# An antibody against a charged stretch of strands and loops

How does an antibody grip a surface crowded with charges of both signs? At this site, lysines and an arginine lie among glutamates and aspartates, with isoleucines in between, so a side chain that complements one neighbour may repel the next. The target is the FAD-binding FR-type domain of the probable dihydroorotate dehydrogenase B (NAD(+)) electron transfer subunit from Methanocaldococcus jannaschii.

Target sequence: EKPVICRIKEIIEESPTVKTFVVDKDFDFKPGQFAMLWLPGVDEKPFGFSSKNSFSVARVGEFTKKMHELKEGDIIGVRGPYGTYFEP

Starting antibody Fv: VH: EVKLHQSGAELVNPGASVKISCKAPGYTSTIQIIEWVKQRPGHGLEWIGEIHINKGETNYNEKFKDKATFTADTSSNTAYMQLSSLTSDDSAVYYCAKIKIFYWGQGTTVTVSS VL: DIELTQSPSSMYASLGERVTITCKASQDISENLNWFQQKPGKSPKTLIYHSNVLEDGVPSRFSGSGSGQDYSLIISSLEFEDMGIYYCLQTKKTPYTFGGGTKLELK

Computed backbone of the complex, before any changes:
């Protein structure tokens, strides 16, 4: 499955080690589902949705450190949503 | 989406300076880059450079390094471009923009009189 | 500096016609090519980014293609509201540079 190419619209610093990346495409996800975030030329890792168009990323390793170097307008790939979800 | 608001048109004398403002109200990003672009009839569009509002870091097109100076006021989320030693070649519409996320200001017309 | 050569510089086209505008970069820009439209007295409005990704709110009759150094903007069926000037813009590296523009007028 090919990733959807997205442009980062906004980066919100939630804490010194957590950033939320807002993208220019919406995804119809259910709570508990995840997406694979792709950094072209680097790698692809799973992250939960913070909203229909956002992902919160803690800086904990090499991939997430590179995610934290992204700027507004940078391109990432998104595949998903995947996984089981919570129902009330 | 964020809209950029620029200061009004300027009519200025040769040799003088002008300072154009660009405000991005309501923007909450921790990384904000404002680009400046010159547009003249017959000369197209030229990227002047950019400023990172929160850090004050700048990157100038070499063509404009002796013409334009960027500053910012983080408390008001406002970027500024000063143009110095004005000549008729500086008469143009100047835009501020968030180019890579495609927001543009309304433009500021600078006219250098004789 | 990366030079963008845009063709044609102007053209006339009829409603419903397929329109193609090209942009050639002086070096590989790895799909960091954007297309925008500007109407007289108005700010630029982006149509396509990353060579072929349609901006939200832009009609599906607009599309982009290309890679490396060669890129195209296509309007599949021209409408009256599509009149204006079209520019390509590379954002691969600073200084960002613009094509010379294509003025699109109704025949």
């Amino acid at each position: 499955e090919k990733p959807v190419i997205c442009r980062i619209k906004e980066i919100i610093e939630e804490s010194p080690t957590v950033k939320t990346f807002v993208v220019d495409k919406d995804f119809d996800f259910k709570p508990g589902q995840f997406a694979m975030l792709w950094l072209p030329g680097v790698d692809e890792k799973p992250f939960g949705f913070s909203s229909k168009n956002s992902f919160s990323v803690a800086r904990v390793g090499e991939f997430t450190k590179k995610m934290h170097e992204l700027k507004e307008g940078d391109i990432i790939g998104v595949r998903g949503p995947y996984g089981t979800y919570f129902e009330p | 989406e964020v809209k950029l608001h620029q200061s009004g048109a300027e009519l200025v004398n040769p040799g003088a300076s002008v300072k154009i403002s660009c405000k991005a109200p309501g923007y909450t990003s921790t990384i904000q880059i404002i680009e400046w672009v010159k547009q003249r009839p017959g000369h197209g569009l030229e990227w002047i450079g950019e400023i990172h509002i929160n850090k004050g870091e700048t990157n100038y097109n070499e063509k404009f390094k002796d013409k334009a100076t960027f500053t910012a006021d983080t408390s008001s989320n406002t970027a500024y471009m000063q143009l110095s030693s004005l000549t008729s070649d500086d008469s143009a519409v100047y835009y501020c923009a968030k180019i890579k996320i495609f927001y543009w200001g309304q433009g500021t017309t600078v006219t250098v009189s004789s | 500096d990366i030079e963008l050569t845009q063709s044609p510089s102007s053209m006339y086209a009829s409603l419903g016609e397929r329109v193609t505008i090209t942009c050639k970069a002086s070096q590989d820009i790895s799909e960091n090519l954007n297309w925008f439209q500007q109407k007289p007295g108005k700010s630029p409005k982006t149509l396509i980014y990353h060579s072929n990704v349609l901006e939200d709110g832009v009609p599906s009759r607009f599309s982009g293609s290309g890679s490396g150094q060669d890129y195209s903007l296509i309007i599949s069926s021209l409408e009256f509201e599509d009149m204006g000037i079209y520019y390509c813009l590379q954002t691969k590296k600073t200084p960002y540079t613009f094509g010379g523009g294509t003025k699109l007028e109704l025949k």

Every structure and outcome here is computed, and none is measured. Antibody residues are marked HC (heavy chain) or LC (light chain) and numbered sequentially along each chain; unmarked residues belong to the target. Each mutant is made from, and compared with, the best design so far, called the working design.

## CDR-H1 and the contacts around it

Is predicted binding better after HC Ser29Val/Lys100His with LC Tyr49Gln, or not? HC Ser29 hydrogen-bonds to Glu72 and the Ile11 backbone, while HC Lys100 lies against Gly73 and forms a salt bridge with Asp74. LC Tyr49, in the framework, covers Arg7 and Ile75 and hydrogen-bonds to Asp24 and Lys25.

It is predicted to be worse, and the start stays. The mutant has no reliable pose. A hydroxyl, a dependable charge and a ring all go at once, so any could be responsible.

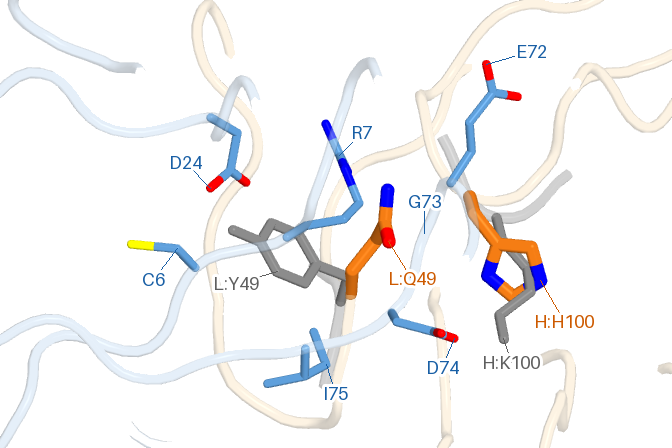
LC Tyr49Gln and HC Lys100His, laid onto the earlier pose near Arg7, Asp24, Asp74 and Ile75, with old side chains gray, new ones orange and target residues blue. Dashes in these pictures mark polar contacts in a single prediction; the text counts only contacts that most of the models share.

Is HC Tyr27Gly predicted to bind more weakly than the working design, or more strongly? This CDR-H1 tyrosine hydrogen-bonds to Glu72.

More strongly, by prediction, and it becomes the working design. The glycine makes no lasting contact, but its neighbours rearrange. HC Ser29 pairs backbone to backbone with Glu13, and HC Thr30 takes over from HC Thr28 in bonding to Glu10. A more flexible loop may settle more easily along the strand.

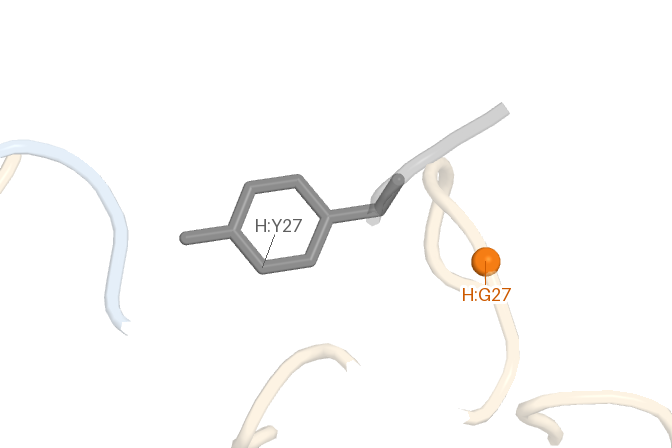
HC Tyr27Gly, with the old binder laid onto the new pose and no target residue near enough to draw.

What is the likely effect of HC Ser29Tyr/Ile31Val/Lys98Arg? HC Ser29 has its backbone bond to Glu13, and HC Lys98 pairs with Glu72. HC Ile31 bonds to the Ile11 backbone and rests against Ile11, Glu13 and Lys19.

A predicted loss in binding, so the changes are dropped. With no trustworthy pose, we can only suspect that a bulky ring or a reshaped cation disturbs the fit.

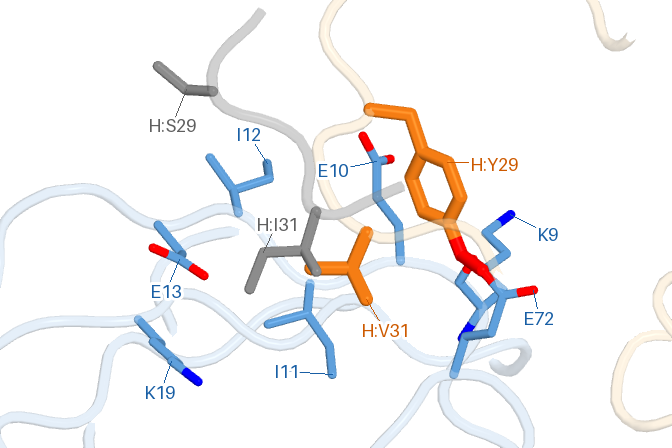
HC Ile31Val and Ser29Tyr near Glu10, Ile11, Glu13 and Lys19.

What is your verdict on HC Ile33Leu/Lys98Arg with LC Glu55Asp: a help, a hindrance, or neither? HC Ile33 grazes Lys71, HC Lys98 pairs with Glu72, and LC Glu55 pairs with Arg7.

A predicted hindrance, again without a dependable pose, and it is set aside. Each change keeps its chemical class, but salt bridges also depend on reach and angle, which may be what suffers.

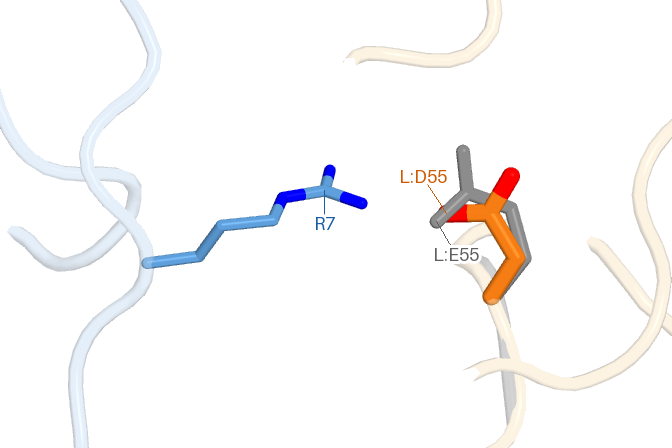
LC Glu55Asp beside Arg7, with the mutant laid onto the earlier pose.

Would HC Ile33Ser alone compromise the antibody's predicted hold? The isoleucine only brushes Lys71.

Yes, it likely would, and the isoleucine stays. The pose becomes uncertain, which so light a contact does not explain. Perhaps the branched hydrophobic side chain supports the loop itself.

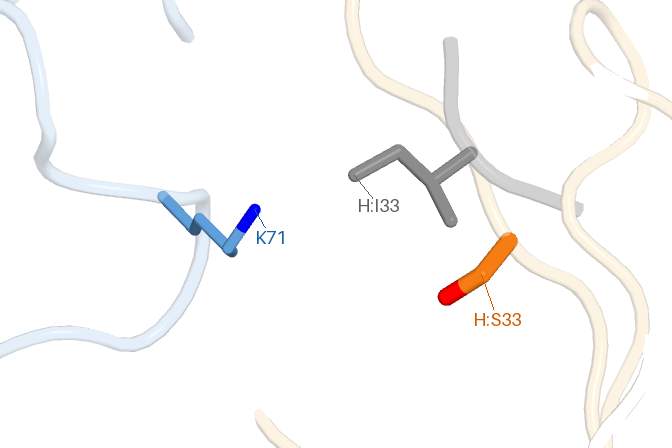
HC Ile33Ser near Lys71.

Is predicted binding better after HC Thr30Phe/Phe102Leu with LC Tyr49Pro? HC Thr30 touches and hydrogen-bonds to Glu10, while both aromatic residues lean on Arg7.

No, it is predicted to be far worse, and the mutant is discarded. No convincing pose emerges. Phenylalanine cannot replace the threonine's hydroxyl, and proline may distort the light-chain backbone, but the effects cannot be separated.

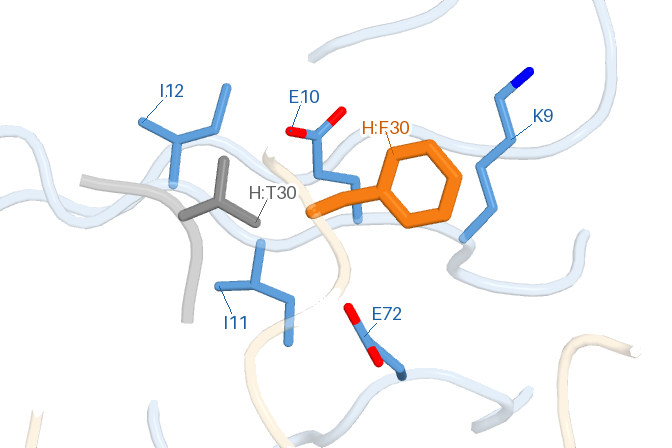
HC Thr30Phe near Glu10, Ile11 and Ile12, with the mutant laid onto the earlier pose.

## CDR-H3 beside Arg7 and Glu72

Would HC His52Asn/Ile101Val/Phe102Leu be expected to bind more weakly or more strongly? HC His52, in CDR-H2, has no stable target contact. HC Ile101 rests on Glu72, and HC Phe102 on Arg7.

Probably neither; the two are predicted to be roughly equal, and the working design stands. HC Asn52 stays clear of the target, HC Val101 still meets Glu72, and HC Leu102 hardly reaches Arg7. The light chain adds contacts with Lys25 and Ile5. The ring at HC 102 seems dispensable, so its loss alone is unlikely to explain the previous result.

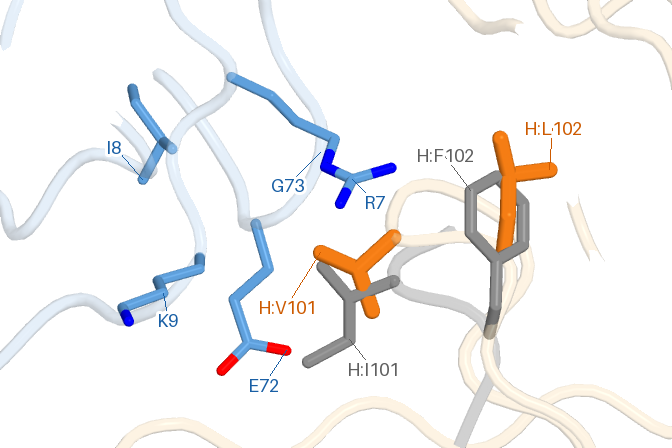
HC Ile101Val/Phe102Leu near Arg7, Lys9, Glu72 and Gly73.

What is the likely effect of HC Ile31Glu/Ile101Leu/Phe102Gly? HC Ile31 lies among Ile11, Glu13 and Lys19, and the other two sit against Glu72 and Arg7, respectively.

A predicted gain in binding, and all three changes carry forward. HC Glu31 forms a salt bridge with Lys19, though it comes close to the like charge of Glu13. HC Leu101 spreads over Arg7, Glu72 and Gly73, perhaps using room left by HC Gly102, which barely meets Arg7. CDR-H1 also shifts, returning HC Ser29 to the Ile11 backbone. The credit cannot be divided.

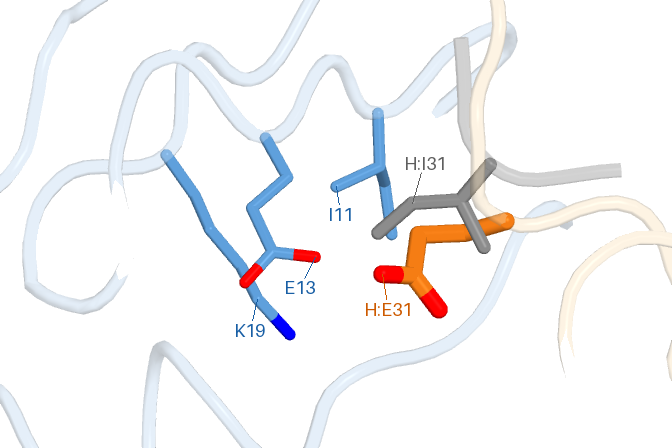
HC Ile31Glu among Ile11, Glu13 and Lys19.

## Side chains across both chains

Are HC Thr28Arg and LC Tyr49Phe/Thr91Val a help, a hindrance, or neither? HC Thr28 bonds to Glu10 and touches Ile12. LC Tyr49 covers Arg7 and Ile75 and bonds to Asp24, while LC Thr91 has no regular target contact.

A help, by prediction, and this is the new working design. HC Arg28 keeps the Ile12 contact and reaches Glu14 for a salt bridge. LC Phe49 retains its packing without the hydroxyl, and LC Val91 remains off the target. The added charge pair is a plausible contributor.

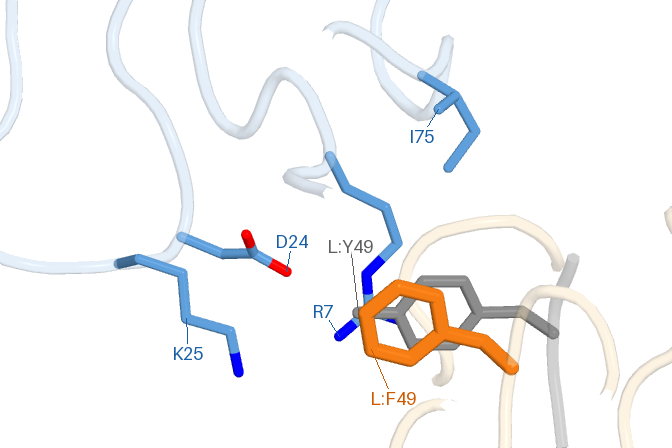
LC Tyr49Phe near Arg7, Asp24, Lys25 and Ile75.

Would HC Arg28His/Lys100Arg with LC Asp56Glu compromise the modelled hold? HC Arg28 meets Ile12 and Glu14, HC Lys100 meets Gly73 and Asp74, and LC Asp56 skims Lys25.

Yes, it likely would, so nothing is kept. HC His28 touches Ile12 but loses the salt bridge, and LC Glu56 drifts out of contact. HC Arg100 still pairs with Asp74, which makes the missing Glu14 pair the more visible suspect.

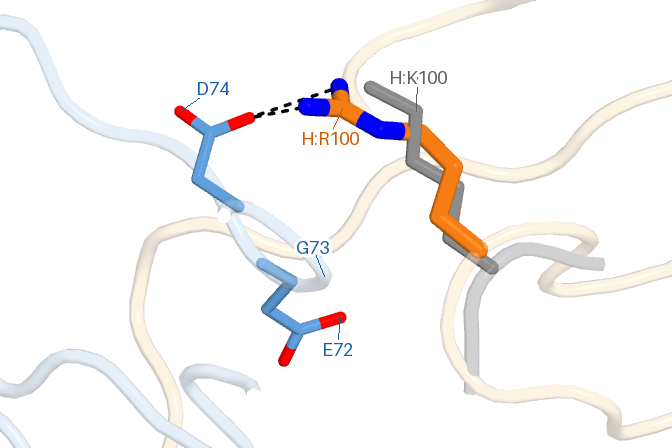
HC Lys100Arg beside Glu72, Gly73 and Asp74.

Is predicted binding better after HC Leu101Glu? The leucine lies against Arg7 and Gly73, and its backbone hydrogen-bonds to Arg7.

No, it is predicted to be far worse, and leucine remains. The backbone bond survives, but the glutamate ends up against Glu72 and forms no salt bridge with Arg7. This single change probably both gives up nonpolar packing and adds electrostatic repulsion.

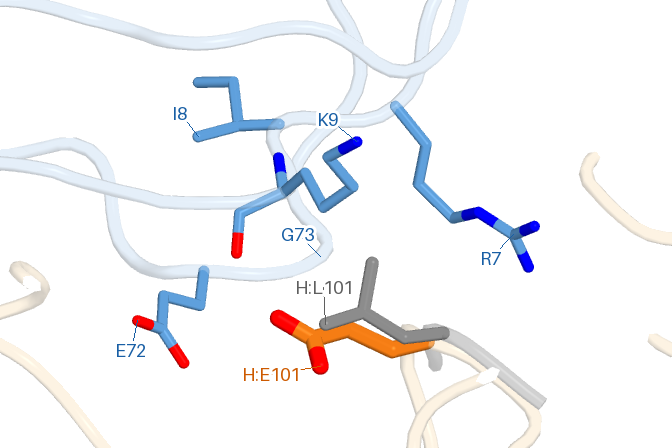
HC Leu101Glu among Arg7, Lys9, Glu72 and Gly73.

Is HC Glu31Arg/Lys100Arg with LC Leu54Glu predicted to bind more weakly or more strongly? HC Glu31 touches Ile11 and pairs with Lys19, HC Lys100 pairs with Asp74, and LC Leu54 makes no consistent contact.

Much more weakly, as modelled, and it is not adopted. HC Arg31 puts a positive charge beside Lys19, plausibly turning attraction into repulsion. HC Arg100 keeps its salt bridge and LC Glu54 grazes Lys25, but HC Leu101 lets go of Arg7 and Gly73.

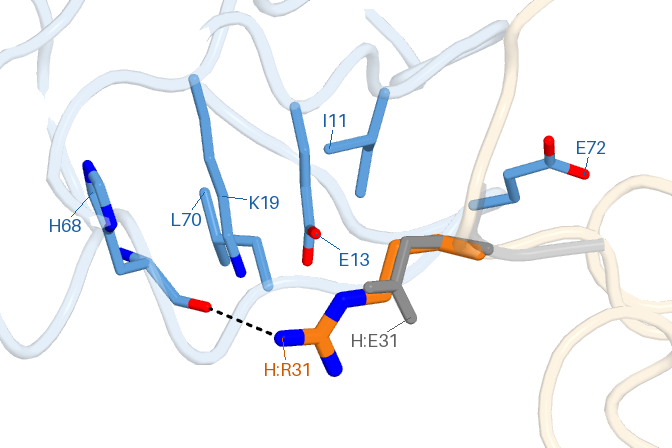
HC Glu31Arg near Ile11, Glu13 and Lys19.

What is the likely effect of HC Gly27Val/Arg28Met with LC Phe49Tyr? HC Gly27 brushes Glu10, HC Arg28 meets Ile12 and Glu14, and LC Phe49 covers Arg7 and Ile75.

An expected loss in binding, leaving the working design as it is. HC Val27 adds little, and HC Met28 keeps the Ile12 contact but cannot form a salt bridge. LC Tyr49 bonds to Asp24 and Lys25, which apparently fails to offset what is lost.

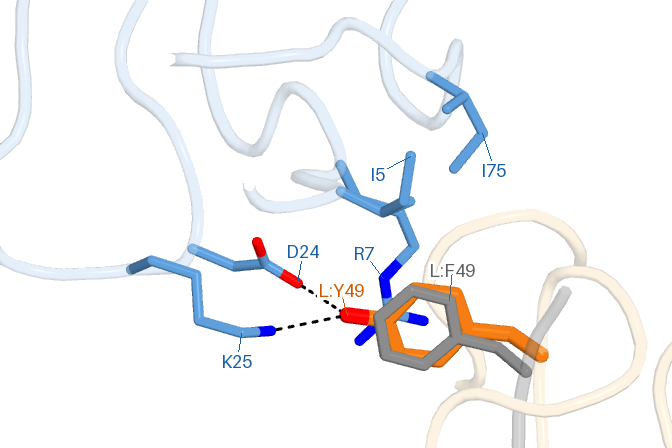
LC Phe49Tyr near Arg7, Asp24, Lys25 and Ile75.

## CDR-H1 between Glu10 and Glu72

How would you judge HC Gly27Tyr/Glu31His with LC Glu31Leu: help, hindrance, or neither? HC Gly27 hardly reaches Glu10, HC Glu31 meets Ile11 and Lys19, and LC Glu31 has no settled contact.

A predicted help, and it becomes the working design. HC Tyr27 rests on Glu10 and Glu72, hydrogen-bonding to Glu72 and the Lys9 backbone. HC His31 gives up Lys19 but touches Ile11 and bonds to Glu13. The HC Ile33 backbone also bonds to Glu72, while LC Leu31 stays off the target.

Removing this same tyrosine was favorable earlier. Its value may depend on the surrounding loop, although the accompanying changes could also account for the gain.

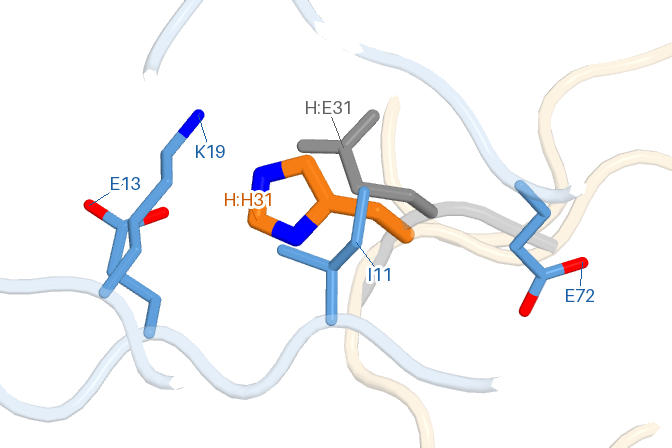
HC Glu31His near Ile11, Glu13, Lys19 and Glu72.

Would HC Tyr27Gln/Arg28Lys with LC Phe49Met compromise the predicted hold? HC Tyr27 spans Lys9, Glu10 and Glu72. HC Arg28 now touches only Ile12, and LC Phe49 covers Arg7 and Ile75.

Yes, likely severely, and the mutant is dropped. HC Lys28 keeps Ile12, but HC Gln27 merely grazes Glu10 and LC Met49 loses Ile75. CDR-H3 also loses backbone bonds to Arg7. Flexible chains seem poor substitutes for these rings.

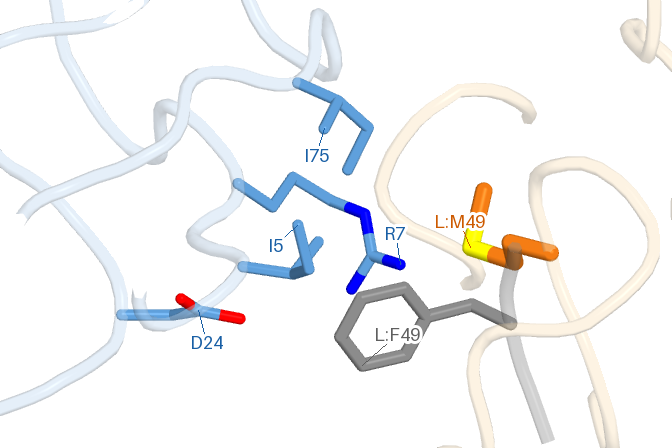
LC Phe49Met near Ile5, Arg7, Asp24 and Ile75.

Is predicted binding better after HC Tyr27Arg/Lys100Arg/Gly102Gln? HC Tyr27 has the contacts just described. HC Lys100 touches Gly73, pairs with Asp74 and bonds through its backbone to Arg7, which HC Gly102 only skims.

No, it is predicted to be far worse, and we keep the working design. HC Arg27 gains a salt bridge with Glu10 but approaches Lys9 and abandons Glu72. HC Gln102 packs against Arg7, yet the backbone bonds from HC 100 and HC 101 to Arg7 disappear. The new contacts may be displacing more useful ones.

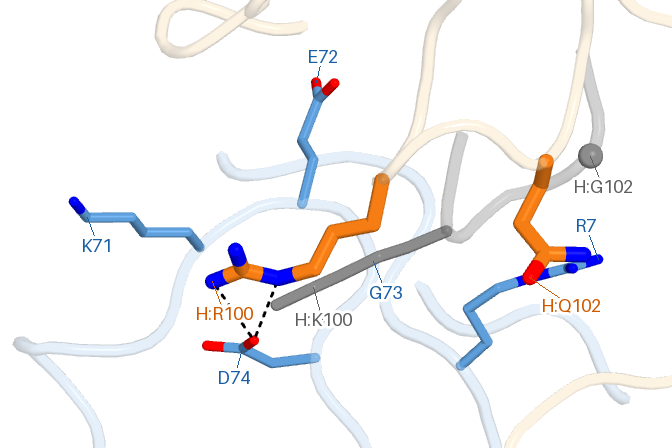
HC Lys100Arg/Gly102Gln near Arg7, Glu72, Gly73 and Asp74.

Would HC Arg28Leu/Ser29Asn/Ile33Tyr be expected to bind more weakly or more strongly? HC Arg28 touches Ile12, and HC Ser29 lies on Glu10 and bonds to Glu72 and the Ile11 backbone. HC Ile33 touches Lys71 and bonds through its backbone to Glu72.

Much more weakly, by prediction, so these changes are left behind. HC Leu28 leaves the target, HC Asn29 pairs with the Glu13 backbone, and HC Tyr33 keeps only Lys71. HC His31 replaces HC Thr30 on the Ile11 backbone, suggesting that the loop slips along the strand.

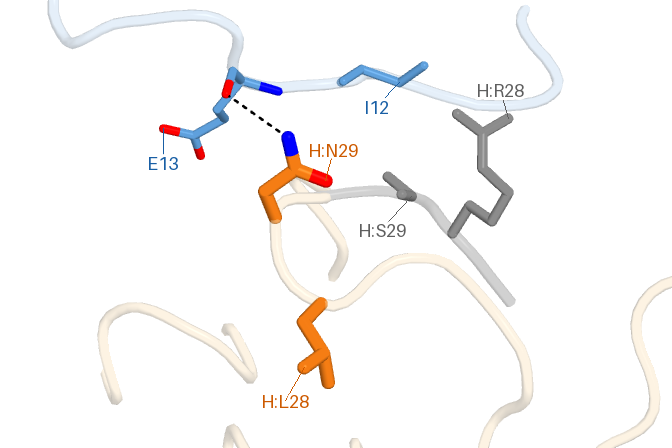
HC Ser29Asn and Arg28Leu near Ile12 and Glu13, with the old binder laid onto the new pose.

## The whole interface

The best design overall carries HC Thr28Arg/Ile31His/Ile101Leu/Phe102Gly and LC Glu31Leu/Tyr49Phe/Thr91Val, with tyrosine restored at HC 27. It is predicted to bind far better than the start, and its interface is modelled with confidence.

Final sequence: VH: EVKLHQSGAELVNPGASVKISCKAPGYRSTHQIIEWVKQRPGHGLEWIGEIHINKGETNYNEKFKDKATFTADTSSNTAYMQLSSLTSDDSAVYYCAKIKLGYWGQGTTVTVSS VL: DIELTQSPSSMYASLGERVTITCKASQDISLNLNWFQQKPGKSPKTLIFHSNVLEDGVPSRFSGSGSGQDYSLIISSLEFEDMGIYYCLQVKKTPYTFGGGTKLELK

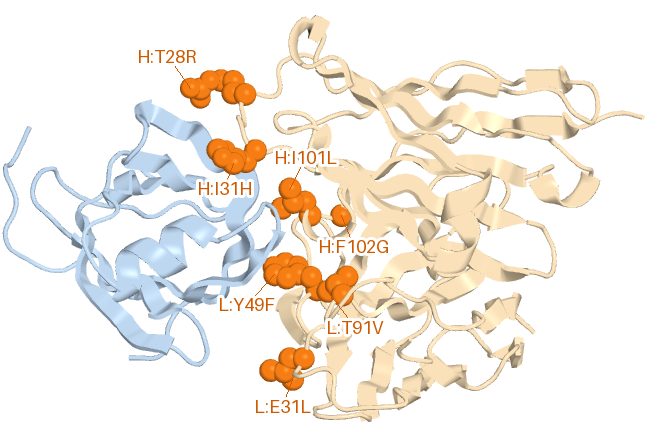
The final complex, with the target pale blue, the binder pale orange and side chains that differ from the start as orange spheres.

What does this target want? The predictions favor a CDR-H1 fitted along Lys9 to Glu13, with small hydroxyl-bearing residues at HC 29 and HC 30 bonding to the strand's backbone. In this arrangement they favor tyrosine at HC 27, arginine over Ile12 at HC 28, histidine beside Glu13 at HC 31, and isoleucine at HC 33.

They also favor lysines at HC 98 and HC 100 for Glu72 and Asp74. Around Arg7, they prefer nonpolar leucine at HC 101, glycine at HC 102, glutamate at LC 55, and a ring at LC 49 that also covers Ile75. Many of these preferences rest on combined changes.

The clearest things to avoid, each tested alone, are glutamate at HC 101 and serine at HC 33. Arginine beside Lys19 and changes that dislodge backbone hydrogen bonds also look unfavorable. On this surface, a new charge is expected to help only if it suits all its neighbours.